Client: The target is an SCP2 domain-containing protein from Candidatus Bathyarchaeota.
Target sequence: MAFQERFESGVARFNKKVRESREILEVLEEYDGRSITLKVTDDTVYVFKIGREGLSLEVSPANPLEDMYLETSSQVLRRMLDEKKLNPTDLLLGKIKWRNISLKEVSIVKRLLEA
Starting nanobody, the first reference: QVQLVESGGGLVQAGGSLRLSCAASGYTDSIIVMGWYRQAPGKERELVAGIVWFGGDTYYADSVKGRFTISRDNAKNTVYLQMNSLKPEDTAVYYCAARLFEDGSIIYWGQGTQVTVSS

The two are predicted to dock like this:
Amino acid sequence: MAFQERFESGVARFNKKVRESREILEVLEEYDGRSITLKVTDDTVYVFKIGREGLSLEVSPANPLEDMYLETSSQVLRRMLDEKKLNPTDLLLGKIKWRNISLKEVSIVKRLLEA
Amino acid sequence: QVQLVESGGGLVQAGGSLRLSCAASGYTDSIIVMGWYRQAPGKERELVAGIVWFGGDTYYADSVKGRFTISRDNAKNTVYLQMNSLKPEDTAVYYCAARLFEDGSIIYWGQGTQVTVSS
């Protein structure tokens, strides 16, 4: 399955859960107006915008937002999504790069990628 | 800055077991991943096992799957490598390694601990 299709499905599933979870609503209110840019170095750029009602996805935007940022290759990303875990090899060998994301926010990003 | 101290190496007969420990000190709140590498004489250093600090996802090299187990104790900032069914080809200096969130470009190494497996 192409990444765009996986992400569109994940966003849709996440957005259905928003109305059912106080915890998710509180996170969305805290991060309202923020965005997560995922650069897949051998594919394209995906931007997940955070709003009070859920997430929206922009694919290959002309001017990607400069907020929370994650960068990796399609190989690493596919492995992460297919195995639903973060591979220690990818971290130990520096295959995942990030900026403007706090340690507390790592679990939020992990949930979004697993959806 | 983080400092890594290995212990538990030694001489063991083939088929035996050893447990390596790696204690982290310093700015340990930022550790995101720890692992064990090994280097035999004349060979390149290789990643043997790794563990993501949060979530606990693990990795094992094919040569050690089913024999070695990596685990962690978050309260002690310590990672362990349980090595069972040891073989002479497991003989190497074993190095603990870590990366921190704030500077993912730097890998921190321990001093190494010798593991020798006699036939």

Consultant: All structures and binding outcomes here are computed, not measured; residues are counted sequentially along each chain.

Client: V33 sits in the binder's CDR1. How does V33W look for binding?

Consultant: Poor; predicted binding deteriorates, and the reference stays. V33 nestles against P88, L91 and L92 on a target helix. With tryptophan, the modelling settles on no trustworthy placement, so there are no new contacts to read. The likely problem is bulk: a large ring system replaces a small side chain.

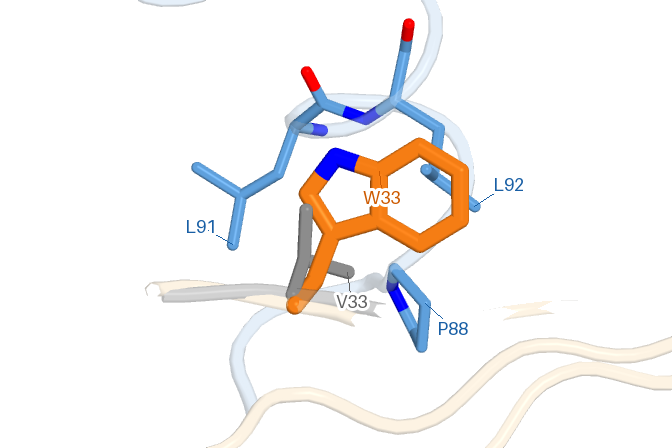
V33W laid onto the earlier design's pose, with the old side chain gray, the new one orange and target residues P88, L91 and L92 blue. Here and below, any dashes link polar atoms that lie close in one sampled model; some don't hold up in repeat predictions, and the text doesn't count them.

Client: What's the binding outcome of V33I+G55Q+T58D, one replacement in CDR1 and two in CDR2?

Consultant: A predicted reduction, so the reference is kept. V33 has the helix contacts just described, G55 has no lasting target contact, and T58 only grazes the target's P88. The variant's pose is again unreliable. Isoleucine is slightly larger than valine, while glutamine and aspartate bring polarity and charge, but this combination can't say which replacement does the harm.

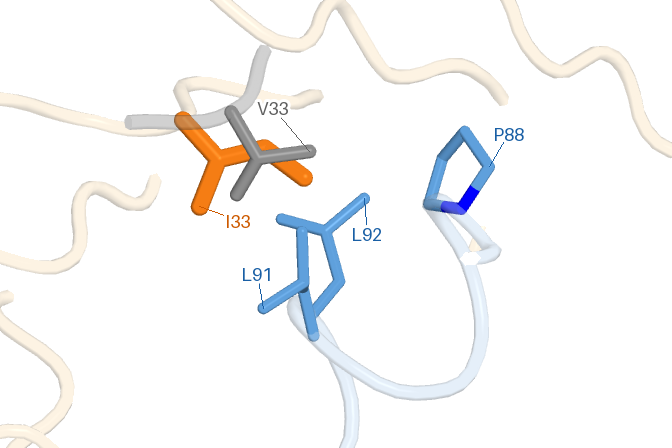
The V33I replacement, with target residues P88, L91 and L92.

Client: If you tried G55D alone in the binder, what outcome for binding would you anticipate?

Consultant: Essentially no change is predicted, and the reference stands. Glycine has no side chain to offer and makes no steady contact. Aspartate comes within slight reach of the target's K110. Their charges are opposite, but so light a touch probably adds little.

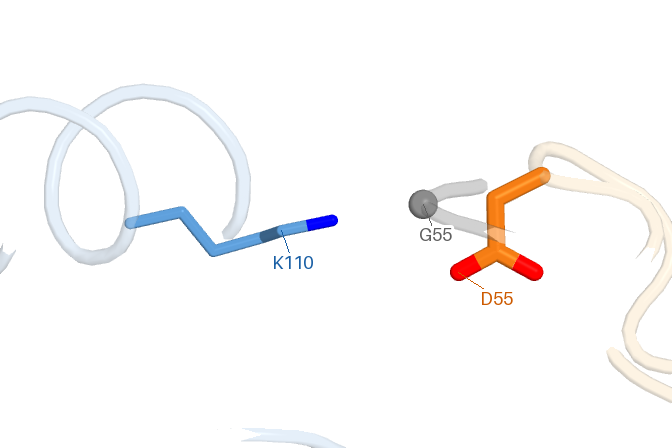
The G55D replacement, with target residue K110.

Client: D29 is in CDR1. Does D29Y turn this into a better or a worse binder?

Consultant: Neither; it is predicted to stay comparable, and the reference is unchanged. D29 has only a faint contact with the target's L103, and Y29 has no steady one. Elsewhere, the side chain of the binder's R99 trades a hydrogen bond to the backbone of L92 for one to the backbone of I96, and V52 loses L91. Position 29 probably lies too far out for its chemistry to matter much.

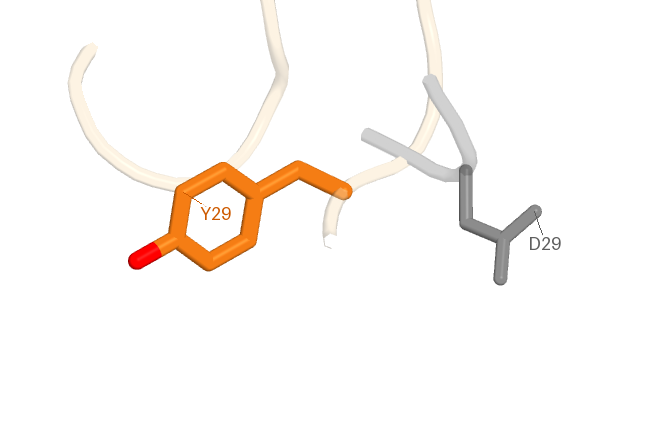
The D29Y replacement, with no target residue close enough to be drawn.

Client: What happens to binding in the F101W variant, in CDR3?

Consultant: It likely stays put, so the reference is retained. F101 lies against W98, I101, S102, L103 and V106 of the target. W101 keeps all five and adds hydrogen bonds: its backbone to W98, its side chain to the backbone of I101 and S102. The contacts don't explain why those additions bring no predicted gain.

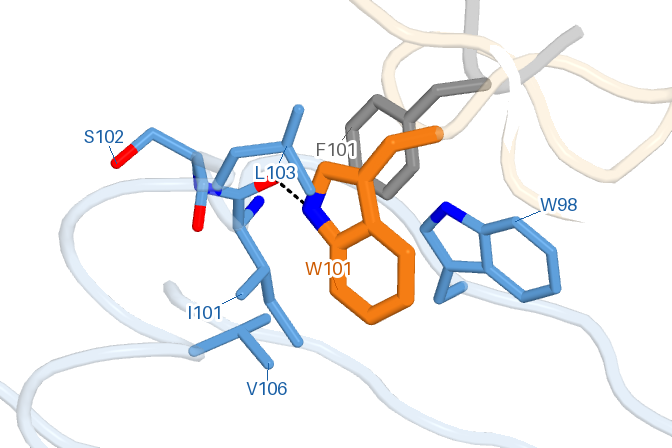
The F101W replacement, with target residues W98, I101, S102, L103 and V106.

Client: Relative to the running best, is the V52T variant, changed in CDR2, a tighter or a looser binder of the target?

Consultant: Neither; predicted affinity matches the reference, which remains in place. V52 rests on P88 and L91, whereas T52 holds only P88. Threonine is close to valine in size but more polar, and keeping the shape may be enough to offset the lost contact.

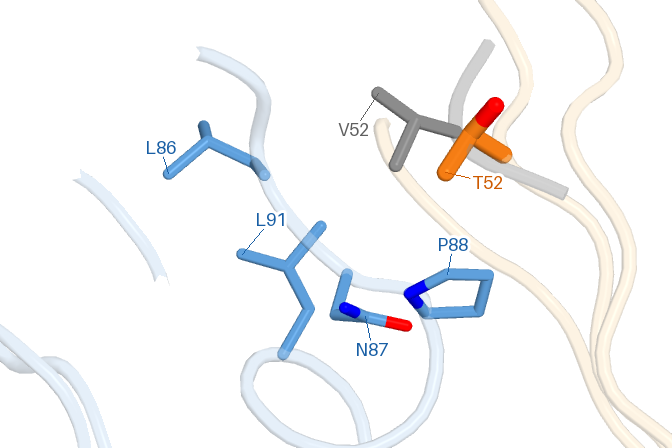
The V52T replacement, with target residues L86, N87, P88 and L91.

Client: How does D29E look for binding?

Consultant: Unremarkable, with predicted binding unchanged and the same reference. Glutamate keeps the negative charge on a longer side chain, and its contact with the target's L103 is as faint as aspartate's. That fits a position at the margin of the interface.

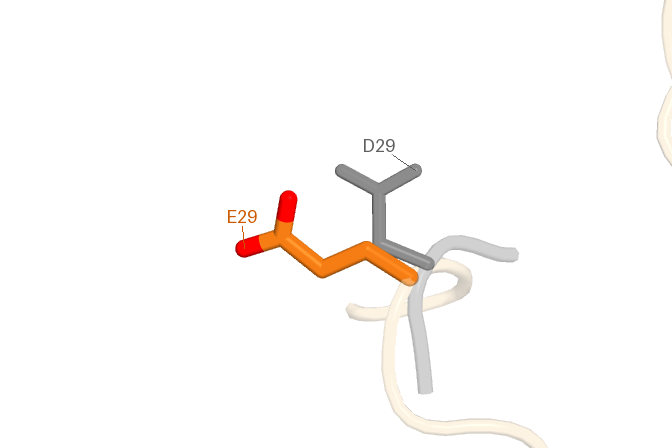
The D29E replacement, with no target residue close enough to be drawn.

Client: What's the binding outcome of T58E in CDR2?

Consultant: No meaningful shift is predicted, and the reference holds. Threonine and glutamate both just brush the target's P88. Proline offers a charged side chain no partner, so the added charge probably has little to work with.

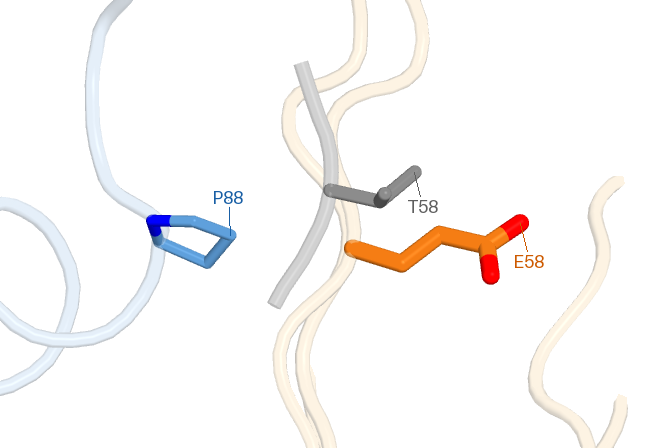
The T58E replacement, with target residue P88.

Client: If you tried V33F in the binder, what outcome for binding would you anticipate?

Consultant: A decline, by prediction, so the reference is not replaced. Valine's contacts with P88, L91 and L92 give way to a pose too uncertain to interpret. Phenylalanine is greasy, as the surrounding residues are, so size again looks like the likelier obstacle.

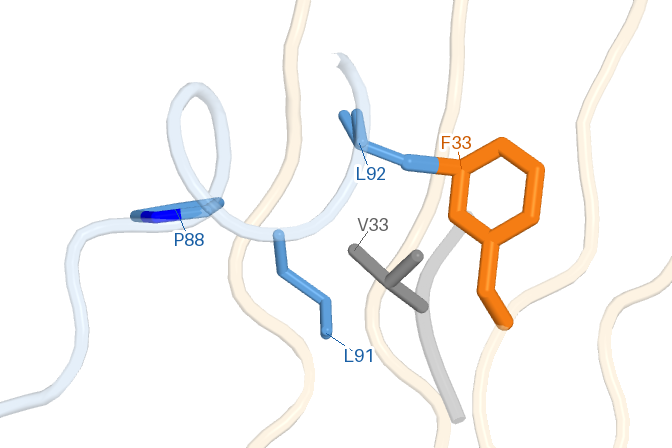
The V33F replacement, with target residues P88, L91 and L92.

Client: Does V33S turn this into a better or a worse binder?

Consultant: Neither; the prediction is comparable binding, and the reference stays. S33 keeps only L92 of valine's three contacts. Around it, Y59 moves from P88 to L92, L47 loses T89, and the binder's R99 gains L93. A small side chain seems to be tolerated here even when it is polar, perhaps because its neighbours can adjust.

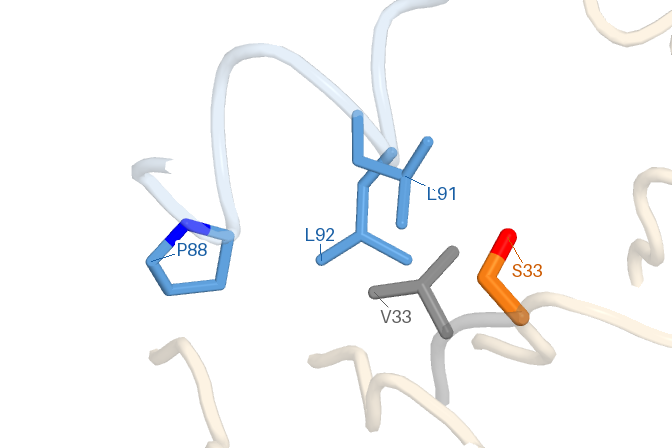
The V33S replacement, with target residues P88, L91 and L92.

Client: What happens to binding in the G104S variant, in CDR3?

Consultant: It likely goes up, and this variant becomes the new reference. G104 has no steady target contact. S104 rests against K97 and W98 on a target strand, and its side chain hydrogen-bonds to the backbone of W98. Serine's small hydroxyl group plausibly supplies what glycine lacks.

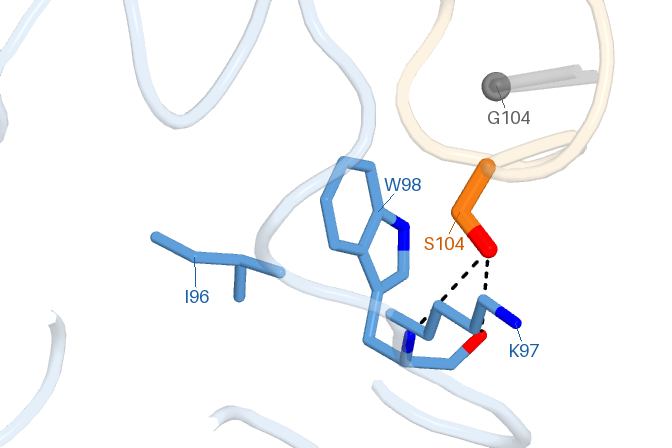
The G104S replacement, with target residues I96, K97 and W98.

Client: Relative to the running best, is I32L+V52L+F54H, with one replacement in CDR1 and two in CDR2, a tighter or a looser binder?

Consultant: Tighter, by prediction; all three replacements carry forward into the new reference. I32 touches W98, and L32 adds L91. V52 sits on L86, P88 and L91, which L52 touches only lightly. F54 has no lasting contact, while H54 reaches L103. Nearby, L47 gains L93, the binder's R99 gains W98, and L100's backbone hydrogen-bonds to W98. Against that, D57 loses K85 and the binder's R99 loses its hydrogen bond to the backbone of L91. The gain belongs to the set; no single replacement can claim it.

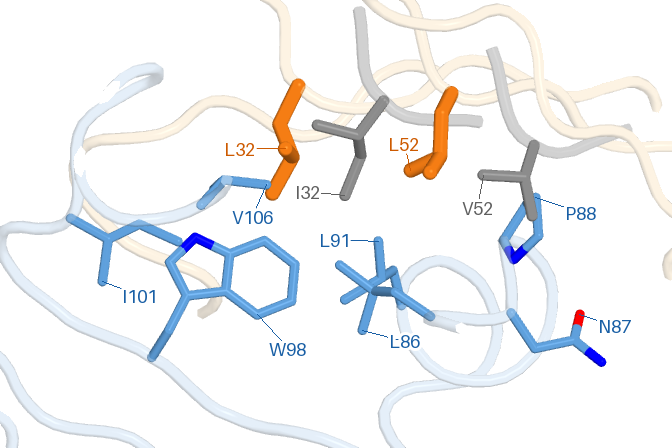
The I32L and V52L replacements, with target residues L86, N87, P88, L91, W98, I101 and V106.

Client: R99 is in the binder's CDR3. How does R99S look for binding?

Consultant: Poor; predicted binding deteriorates, and the reference stays. The binder's R99 lies along W98 of the target, but S99 makes no steady contact. L100's backbone bond to W98 also goes, and S104 loses K97, though it gains a hydrogen bond to the backbone of I96. F101 picks up W98. Serine is probably too short to replace arginine's reach.

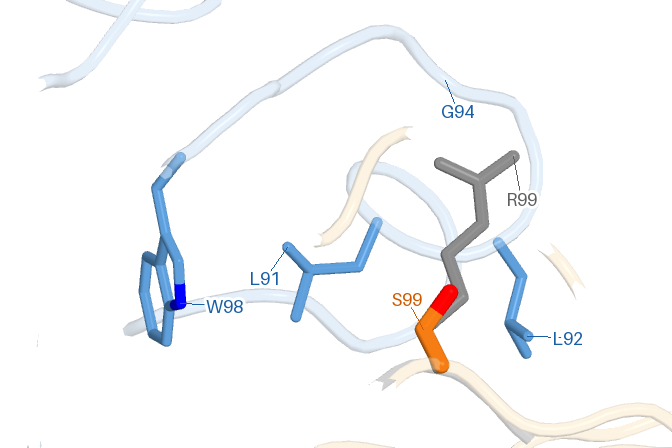
The R99S replacement, with target residues L91, L92, G94 and W98.

Client: What's the binding outcome of I107L, also in CDR3?

Consultant: A predicted improvement, making this the new reference. Isoleucine and leucine touch the target's L92 equally lightly, so direct contact doesn't explain the gain. The visible difference is nearby: the side chain of the binder's R99 now hydrogen-bonds to the backbone of L91 and L92. The reshaped side chain may help arginine settle there.

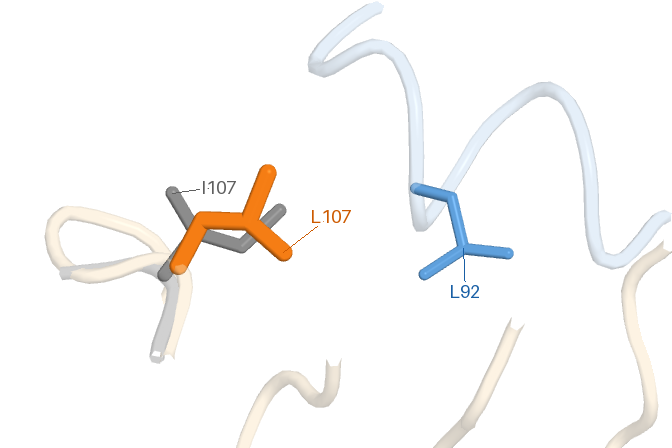
The I107L replacement, with target residue L92.

Client: If you tried M34V+D103V+S104A in the binder, the first in CDR1 and the others in CDR3, what outcome for binding would you anticipate?

Consultant: A large predicted decline, so none of the three is kept. Position 34 grazes L92 before and after. D103 lightly touches W98 and R99 of the target; V103 has no steady contact. S104 has hydrogen bonds to W98 through both its backbone and its side chain, plus contact with K97. A104 keeps only contact with W98. Alanine has no hydroxyl group, which may contribute, but the three changes can't be separated.

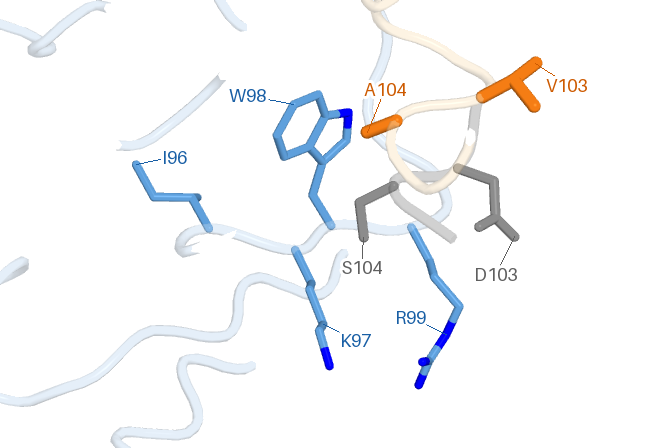
The D103V and S104A replacements, with target residues I96, K97, W98 and R99.

Client: Does G50R+T58S+F101Y, with two replacements in CDR2 and one in CDR3, turn this into a better or a worse binder?

Consultant: A far worse one, by prediction; the reference stays. G50 sits lightly by P88 and L92, T58 grazes P88, and F101 lies against I101, S102, L103 and V106 while its backbone bonds to W98. No dependable pose emerges for the variant. Arginine at 50 puts a long, charged side chain where glycine had none, a plausible cause of trouble, but the blame can't be assigned.

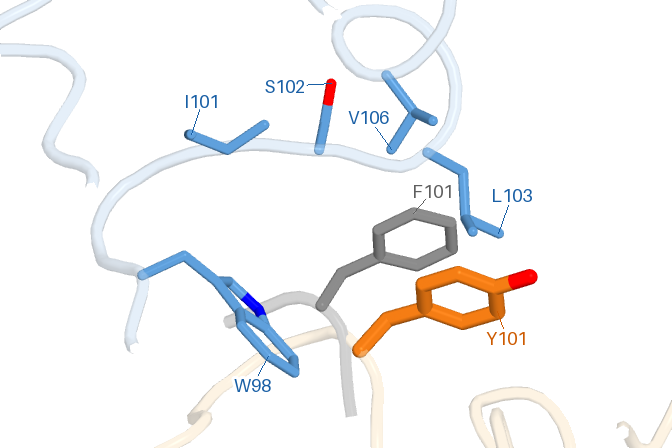
The F101Y replacement, with target residues W98, I101, S102, L103 and V106.

Client: What happens to binding in the F101I variant?

Consultant: It likely goes up, and the variant becomes the reference. I101 keeps the backbone bond to W98 and its contacts with the target's I101, S102 and L103; it gains W98 and gives up V106. L32 now covers L103 and V106, and L52 reaches K110. Some contacts disappear: the binder's R99 with W98, and backbone bonds from L100 to W98 and from E102 to the target's N100. A compact, greasy side chain may let its neighbours close in.

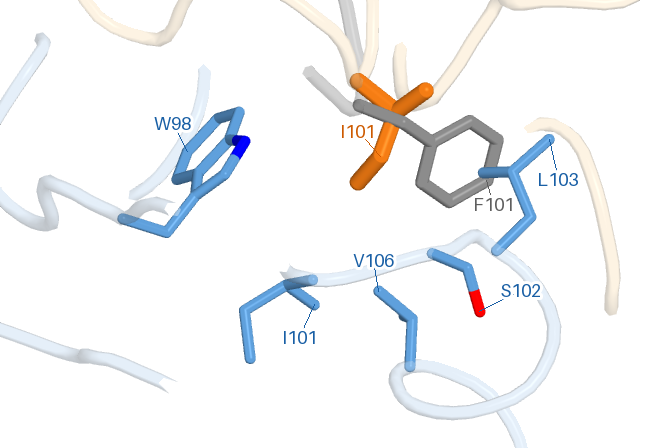
The F101I replacement, with target residues W98, I101, S102, L103 and V106.

Client: Which design finishes as the overall best?

Consultant: That last variant, predicted to bind far better than the starting nanobody. It carries I32L, V52L, F54H, F101I, G104S and I107L.
Final design: QVQLVESGGGLVQAGGSLRLSCAASGYTDSILVMGWYRQAPGKERELVAGILWHGGDTYYADSVKGRFTISRDNAKNTVYLQMNSLKPEDTAVYYCAARLIEDSSILYWGQGTQVTVSS

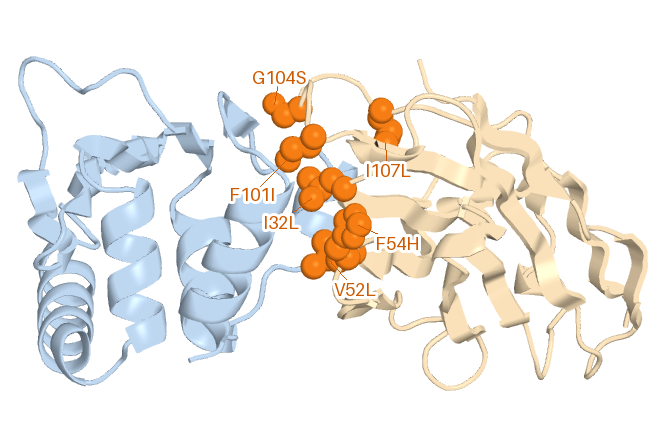
The whole final complex, with the target pale blue, the binder pale orange and the side chains that differ from the start shown as orange spheres.

Client: What does this target want from a binder?

Consultant: The predictions favor greasy side chains over the helix residues P88, L91 and L92, and around W98, I101, L103 and V106. Keep position 33 small: valine serves, serine is tolerated, and tryptophan and phenylalanine are predicted to hurt. Isoleucine there remains in doubt, having been tried only in a combination. Leucines at 32 and 52 suit the surface, though their gain arrived together with H54. At 101, isoleucine is favored over phenylalanine, tryptophan brought no gain, and tyrosine is suspect only as part of a trio.

Polar groups pay where they meet exposed backbone. Serine at 104 can bond to W98, and arginine at 99 to L91 and L92; shortening that arginine to serine is predicted to cost binding. Leucine at 107 is favored, probably through indirect effects. D57 forms a modelled salt bridge with K110, though E114 nearby carries the same charge as D57, and no replacement tested that position.

Expect little from D29 replacements or from a lone acid at 55 or 58. Avoid bulk at 33, and be wary of a large charged residue at 50 or of losing serine at 104, remembering that those last two warnings come from combined changes.